# Fitting a minibinder to a lumazine-binding protein

This site on a lumazine-binding protein from Christiangramia poses a problem of mixed chemistry. Aromatic and aliphatic side chains lie beside charged ones, so a binder must cover greasy surface without stranding polar groups away from water.

Target sequence: MKKIIFAAILLLNMTAFSQTEDSLNTPKKLVEDFFKAFHEQDTVKLKSFAVDGMKLQSVSTDTDGNTKITSEVFSKFIKGIASIPSEVPFKEELHEFKIEENGLLATVTTPYSFYYNGNFSHCGVNSFQLVKFDGEWKIVYLIDTRTKKDCN

Starting 80-residue minibinder: VNERRGFFYDMLIGMPMDSMFDALDEALGDEQAEERERIRRALEEAEEEMLRLYEEGRYREAIRLNLRTKEAFEAILAAQ

Here is the predicted structure of the unmutated complex.
């Protein structure tokens, strides 16, 4: 009984300590920091998280039921975020993180809800592709889905 | 390839406009079809101007027009 409890306490401490350091330099932490900078409209930090010329895409369904993809270069996205008036609230709420890390490549999938100007706007899923450059994670690709249907 | 409506435009302009069109159709029924169509045309004209501003890289002006359009639209609906 005491040996099992002691082993569990040690495992919890090792896991917590490892999780803390992994949280400071992890794919998950990068995505969390990206959205923190997004909400702060901090264009300098936003640029620092991605490779130059990163492309963003969004997937939705048109009125005929066909899949539609829109695209934008990251520099235009940054300019757009900076153009939101400071009195206009907006929030991307992330519901969970699914992370697959394989050496120099990581995928982060985050279901989300987006609120704009005090109203629910849409929901979807973000899919981030990250690459490690000299020990530092960078976003190389982002694609999302956008829908107003079946949002919880 | 037409990239006029990029990732950012849909998020902050296009989807808010879609919500206004949906709210219009929910608020004004067939008995008010003439007024509904007048309001719809005004919204369409405003969105065309927002797209023009966006294509010119005038993002803040496009966003402010969208916000003013929403305020005016809500005031019009409240007066019904």
């Amino acid at each position: 009984m005491k040996k099992i409890i002691f082993a569990a306490i040690l495992l919890l401490n090792m896991t917590a300590f490892s999780q803390t350091e992994d949280s400071l330099n992890t794919p998950k932490k990068l995505v969390e920091d990206f959205f923190k900078a997004f909400h702060e409209q901090d264009t300098v930090k936003l640029k620092s998280f991605a490779v130059d010329g990163m492309k963003l895409q969004s997937v939705s369904t048109d009125t005929d039921g066909n899949t539609k993809i829109t695209s934008e270069v990251f520099s235009k996205f940054i300019k757009g975020i900076a153009s939101i008036p400071s009195e206009v609230p907006f929030k991307e709420e992330l519901h969970e993180f699914k992370i697959e890390e394989n050496g120099l490549l990581a995928t982060v999938t985050t279901p989300y809800s987006f609120y704009y100007n005090g109203n629910f706007s849409h929901c979807g899923v973000n899919s981030f592709q990250l690459v490690k450059f000299d020990g530092e994670w960078k976003i190389v690709y982002l694609i999302d889905t956008r829908t107003k249907k079946d949002c919880n | 390839v037409n990239e006029r409506r990029g990732f950012f435009y849909d998020m902050l302009i296009g989807m808010p406009m879609d919500s206004m069109f949906d709210a219009l159709d929910e608020a004004l029924g067939d008995e008010q079809a003439e007024e509904r169509e007048r309001i719809r045309r005004a919204l369409e004209e405003a969105e065309e101007e927002m797209l023009r501003l966006y294509e010119e890289g005038r993002y803040r002006e496009a966003i402010r027009l969208n916000l003013r359009t929403k305020e005016a639209f809500e005031a019009i609906l409240a007066a019904q």

The binder's first helix lies against the target's strands and a neighboring helix, while its third helix meets target residues from K79 to V88. All structures and binding outcomes here are predictions, with no experimental measurements behind them. Each candidate is compared with the parent, the best design so far, which stays in place unless a candidate improves on it.

## G6E

With G6E, predicted binding worsens. The binder's loop glycine only grazes target T70, S71 and E72. Glutamate forms a salt bridge with target K76 but sits near the like-charged E72, which loses its hydrogen bond to binder Y54. Repulsion may outweigh the new pairing.

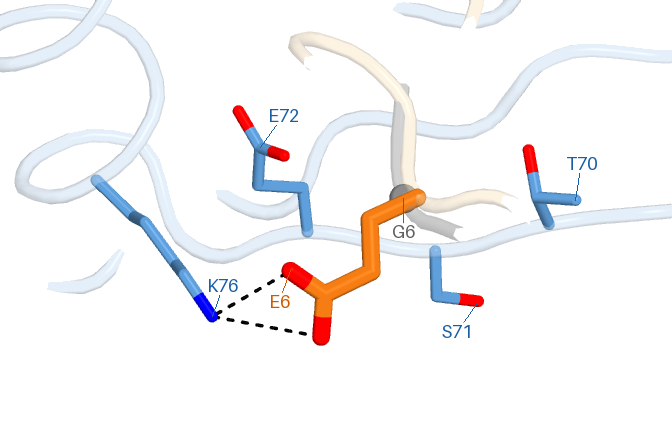
G6E beside target T70, S71, E72 and K76, with the old side chain gray, the new one orange and target residues blue. Only one of the repeated predictions is pictured each time, with dashes for its possible hydrogen bonds; the description keeps to bonds found in a majority of the models.

## S19A

Applied to the parent, S19A is predicted to be roughly neutral. This first-helix serine hydrogen-bonds to target K148. Alanine cannot, and binder M15 also loses its backbone bond to that lysine. These bonds may be worth little because water can replace them.

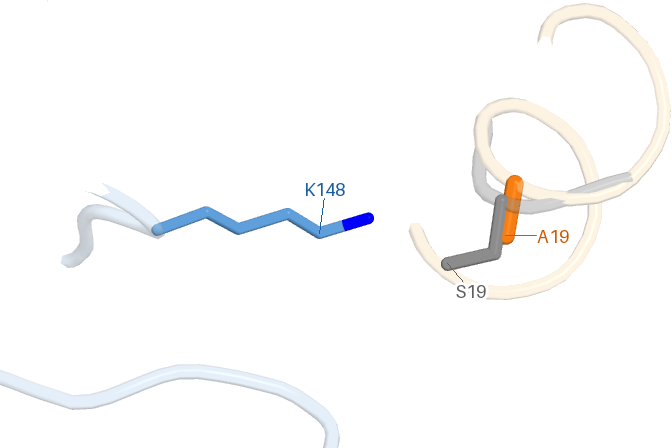
S19A beside target K148.

## F7L, D10E and L67W

The mutant carrying F7L, D10E and L67W has greatly diminished predicted binding. In the first helix, leucine loses the phenylalanine's packing against target Q57 and E72 and its backbone bond to R146, while glutamate pairs with target K68 and R146. In the third helix, tryptophan gives up contact with target V88 and N117. The salt bridges apparently cannot offset the losses, though no single mutation can be blamed.

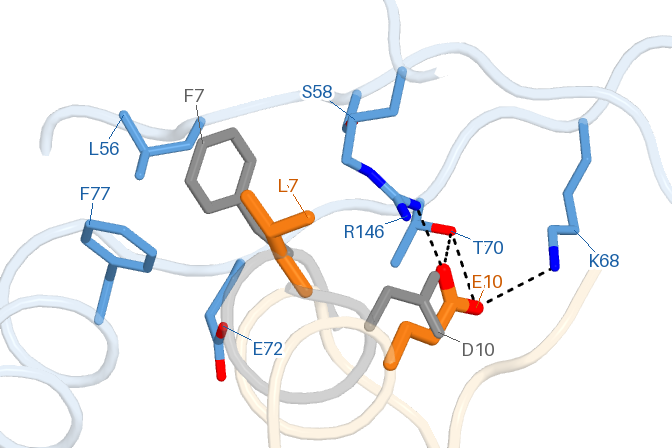
F7L and D10E among target L56, S58, K68, T70, E72, F77 and R146.

## F7M, L12Q and R60V

With F7M, L12Q and R60V, modelled binding worsens sharply. Methionine no longer rests against target Q57 and E72, glutamine loses target F114, and valine, in the third helix, drops a hydrogen bond to the backbone of target A82. A polar amide on a hydrophobic patch is plausibly costly, but the effects cannot be separated.

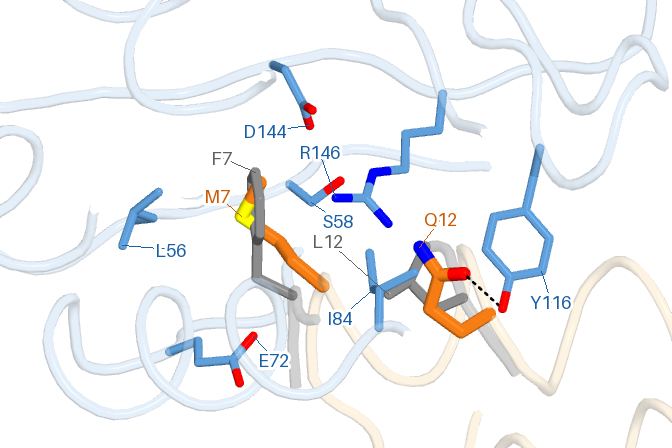
F7M and L12Q near target L56, S58, E72, I84, Y116 and R146.

## D10Y

Applied to the parent, D10Y disfavors binding in the model. The first-helix aspartate only brushes target R146, and tyrosine finds no firm contact either. Meanwhile, binder M15 loses its packing against R146, and both M15 and binder S19 lose hydrogen bonds to target K148. The bulky ring may disturb its neighbors.

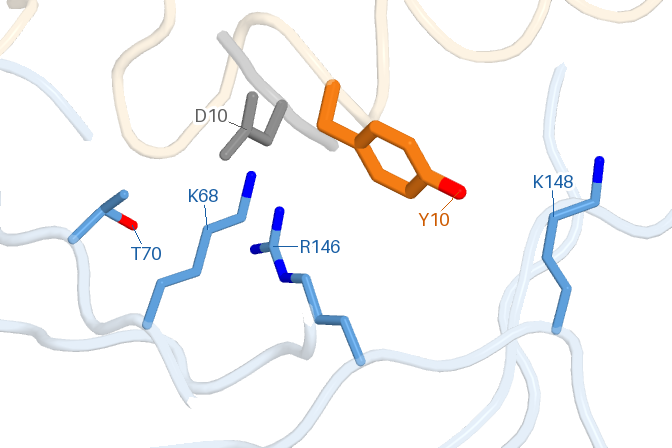
D10Y near target K68, T70, R146 and K148.

## F7Y, L12M and M15Q

The mutant combining F7Y, L12M and M15Q shows enhanced predicted binding and becomes the parent. Tyrosine keeps the phenylalanine's contacts with target L56, Q57, S58, E72 and F77 and adds a hydrogen bond to D144. Methionine covers target I84, F114 and Y116, as leucine does. Glutamine stays against target H122 and adds a side-chain hydrogen bond to K148.

Supplying polar partners while retaining packing is a plausible explanation, although no mutation can take the credit alone.

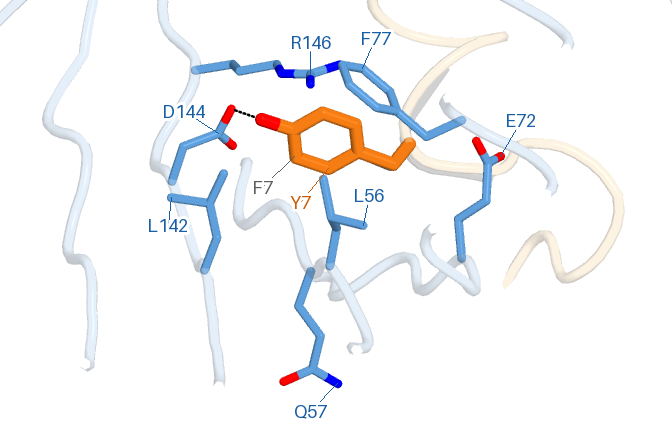
F7Y among target L56, Q57, E72, F77, L142, D144 and R146.

## F8W

With F8W, predicted binding holds about level. In the first helix, phenylalanine lies against target F77, G80, I81 and I84. Tryptophan loses I84 but hydrogen-bonds to the G80 backbone, apparently an even trade. The parent keeps phenylalanine.

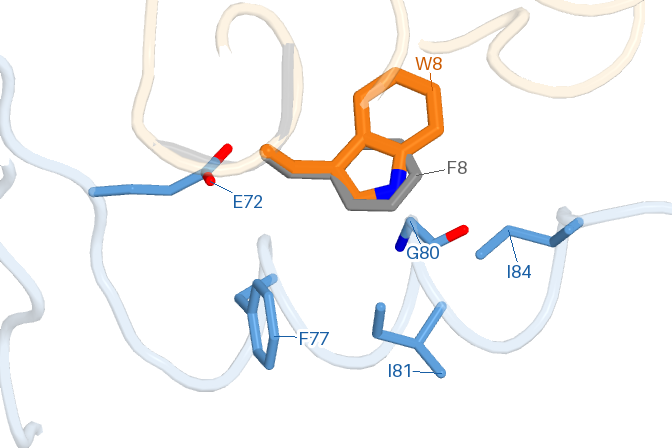
F8W beside target E72, F77, G80, I81 and I84.

## Q15D

Applied to the parent, Q15D strongly disfavors predicted binding. Aspartate exchanges glutamine's contacts with target H122 and K148 for a salt bridge to target R146. That arginine in turn loses its bonds to binder D10 and the binder Y7 backbone. The new charge pair seems to come at the expense of an existing network.

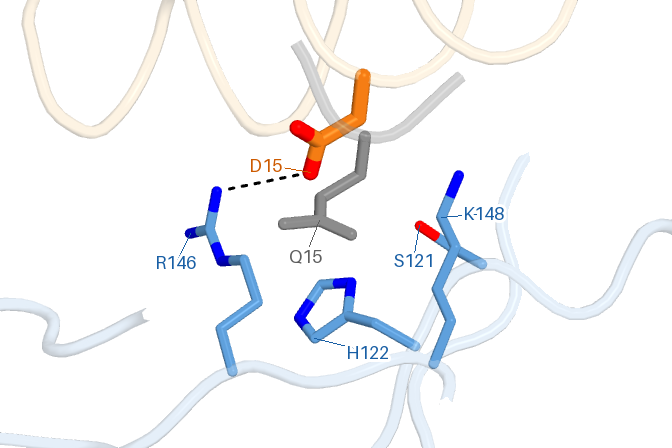
Q15D among target S121, H122, R146 and K148.

## F8L, D22E and R64Q

The mutant with F8L, D22E and R64Q has diminished computed binding. Leucine fails to reach target I81 and I84, and glutamine removes the third helix's salt bridge to target E87. Binder position 22 has little contact in either form. Lost packing and lost charge pairing could both contribute.

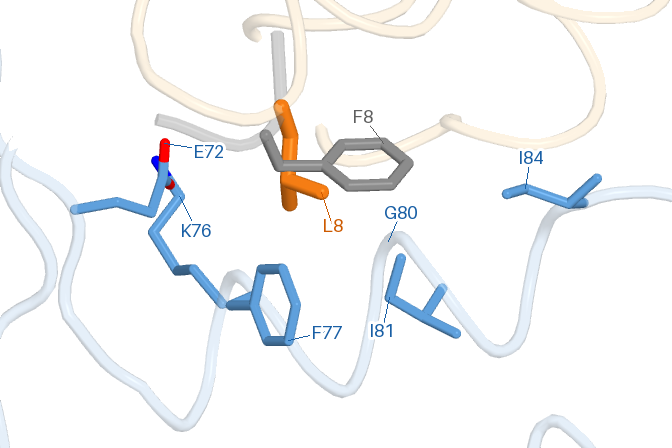
F8L near target E72, K76, F77, G80, I81 and I84.

## R5K

With R5K, modelled binding stays about the same. The binder's loop arginine sits near the like-charged target K68, whereas lysine just skims target T70. The charge is conserved and neither side chain has a firm partner, which may explain the indifference.

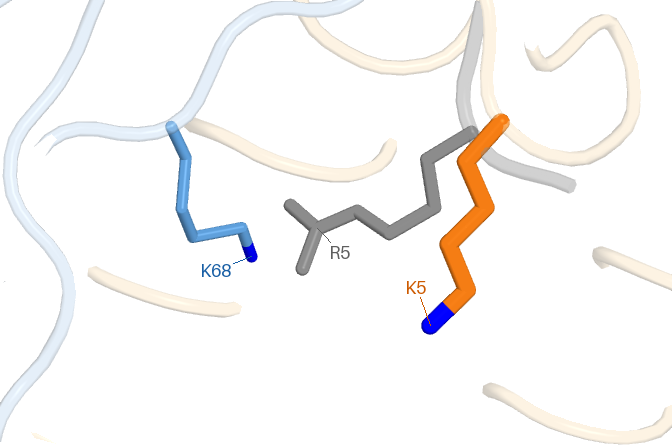
R5K beside target K68.

## M12I

Applied to the parent, M12I favors predicted binding and is carried forward. Both side chains touch target I84, F114 and Y116. Elsewhere, binder I63 regains target S83, while binder Q15 loses its backbone bond to target K148. These contacts do not clearly explain the gain; perhaps the less flexible isoleucine gives up less freedom on settling into the patch.

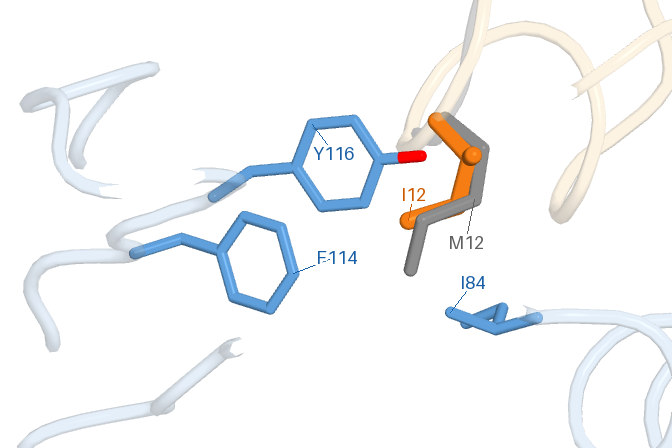
M12I against target I84, F114 and Y116.

## P16E

The P16E mutant shows enhanced computed binding and becomes the parent. Glutamate rests against target Y116, just as proline does. Binder R5 gains a backbone hydrogen bond to target T70, and binder L67 loosens from target N117. The local contacts offer no explanation, but proline lacks the backbone NH used in helical hydrogen bonding, so replacing it may steady the first helix.

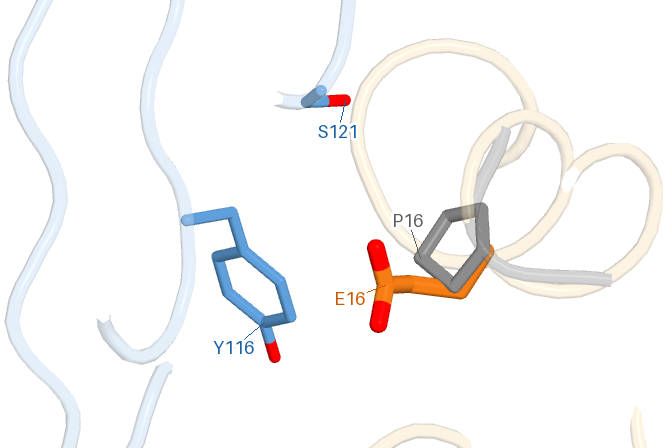
P16E near target Y116 and S121.

## K70E

With K70E, predicted binding holds roughly steady. The third-helix lysine grazes target N119, and glutamate grazes target N117 instead. Tolerance of a charge reversal suggests that this position is peripheral.

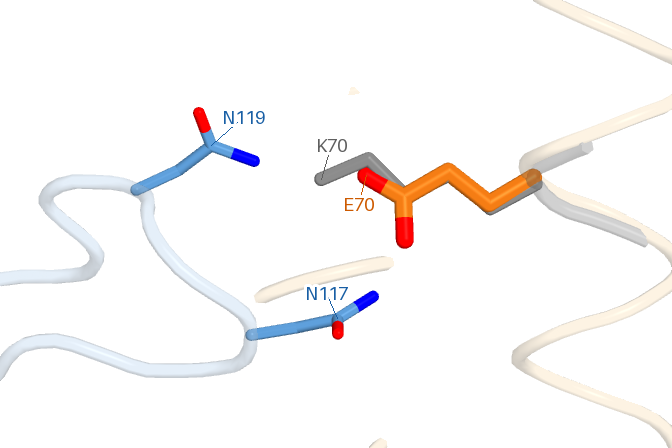
K70E near target N117 and N119.

## F8Y, M11V and L67I

Applied together, F8Y, M11V and L67I strongly disfavor modelled binding, and the binder shifts on the target. Tyrosine loses target F77, I81 and I84. Binder M11 reaches target F38, F77, F114 and R146 from the first helix, but the shorter valine keeps only the last two. Binder position 67 remains marginal. Thinner hydrophobic packing probably matters, though its cause is not isolated.

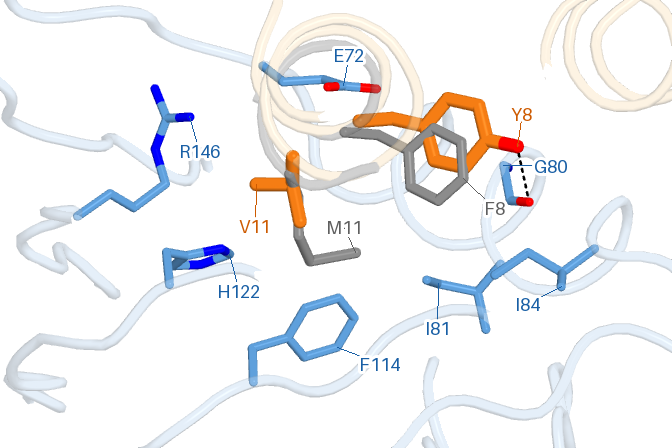
F8Y and M11V among target E72, G80, I81, I84, F114, H122 and R146.

## Y54N

In the Y54N mutant, predicted binding is essentially preserved. The second-helix tyrosine hydrogen-bonds to target E72, while asparagine makes no lasting contact. Binder Y59 picks up target K76, so the lost bond may be either dispensable or compensated.

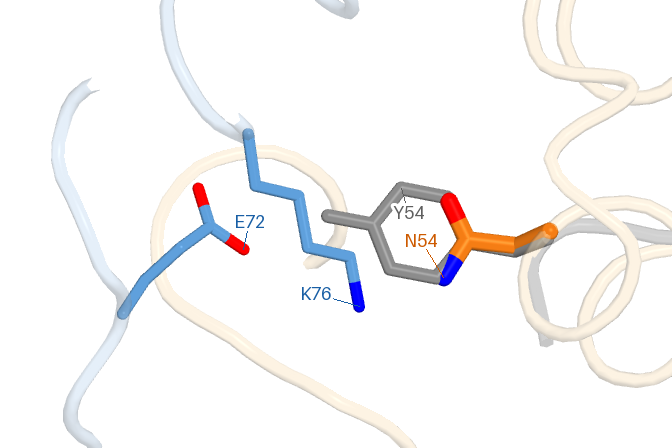
Y54N near target E72 and K76.

## K70R

With K70R, computed binding hardly changes. Arginine, like lysine, only brushes target N119, again consistent with a peripheral position. Binder M11 loses contact with target F114 without an evident penalty.

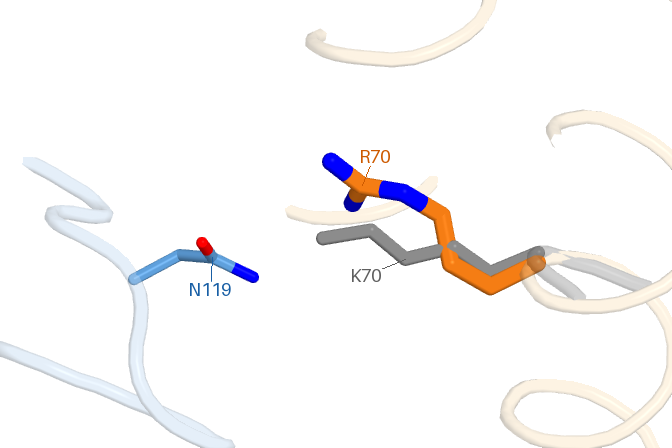
K70R beside target N119.

## F8Y

Applied alone, F8Y disfavors predicted binding. Tyrosine keeps target F77, G80 and I81, loses I84 and hydrogen-bonds to the G80 backbone. Binder R5 also loses its bond to target T70. Tryptophan makes the same local trade harmlessly in an earlier parent, so losing I84 is not a sufficient explanation. Partly burying the hydroxyl may cost more than its bond returns.

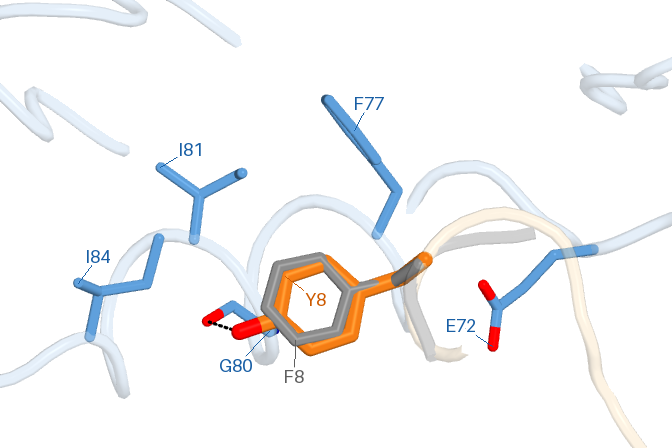
F8Y beside target E72, F77, G80, I81 and I84.

## Q15D, A42D and R64Y

The mutant bearing Q15D, A42D and R64Y has diminished predicted binding. Binder D15 now bonds to target S121 and K148, but H122 is again abandoned, and binder Y7 again loses its backbone bond to target R146. Binder Y64 replaces the salt bridge to target E87 with a hydrogen bond, while binder position 42 stays off the interface. Q15D is the likeliest cause, given its effect alone.

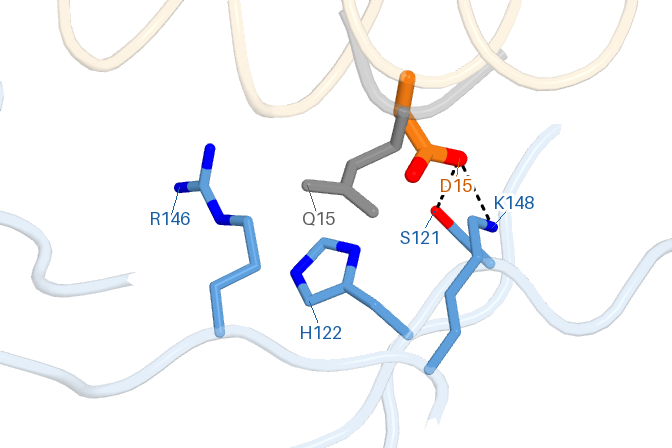
Q15D with target S121, H122, R146 and K148.

## The resulting design

The best design comes from the P16E candidate and carries F7Y, L12I (by way of methionine), M15Q and P16E. It is predicted to bind far better than the starting design, with a confidently modelled interface.

Final sequence: VNERRGYFYDMIIGQEMDSMFDALDEALGDEQAEERERIRRALEEAEEEMLRLYEEGRYREAIRLNLRTKEAFEAILAAQ

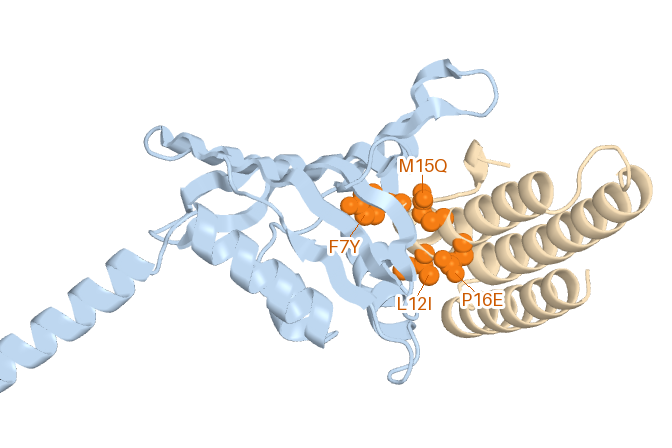
The final complex, with the target pale blue, the binder pale orange and side chains that differ from the start as orange spheres.

## What this target wants

The predictions favor a first helix with a hydrophobic face and well-placed hydrogen-bonding groups. Binder position 7 suits tyrosine, which packs across the target's strands and reaches target D144. Position 8 suits phenylalanine, or tryptophan, against the target helix. Methionine at 11 reaches target F38, F77 and F114, and isoleucine at 12 is preferred to methionine against target I84, F114 and Y116. Neutral glutamine at 15 serves target H122 and K148, and glutamate is preferred to proline at 16. The binder's third helix adds support through Y59, R60, I63 and R64, the last paired with target E87.

The predictions argue against glutamate at binder position 6, tyrosine at 8 or 10, and especially aspartate at 15. Nonaromatic residues at 7 or 8, valine at 11 and glutamine at 12 also look unfavorable, though they appear only in combinations. Positions 5, 19, 54 and 70 tolerate the substitutions tried. Overall, the models favor preserving the packing and the network around target R146 over adding salt bridges.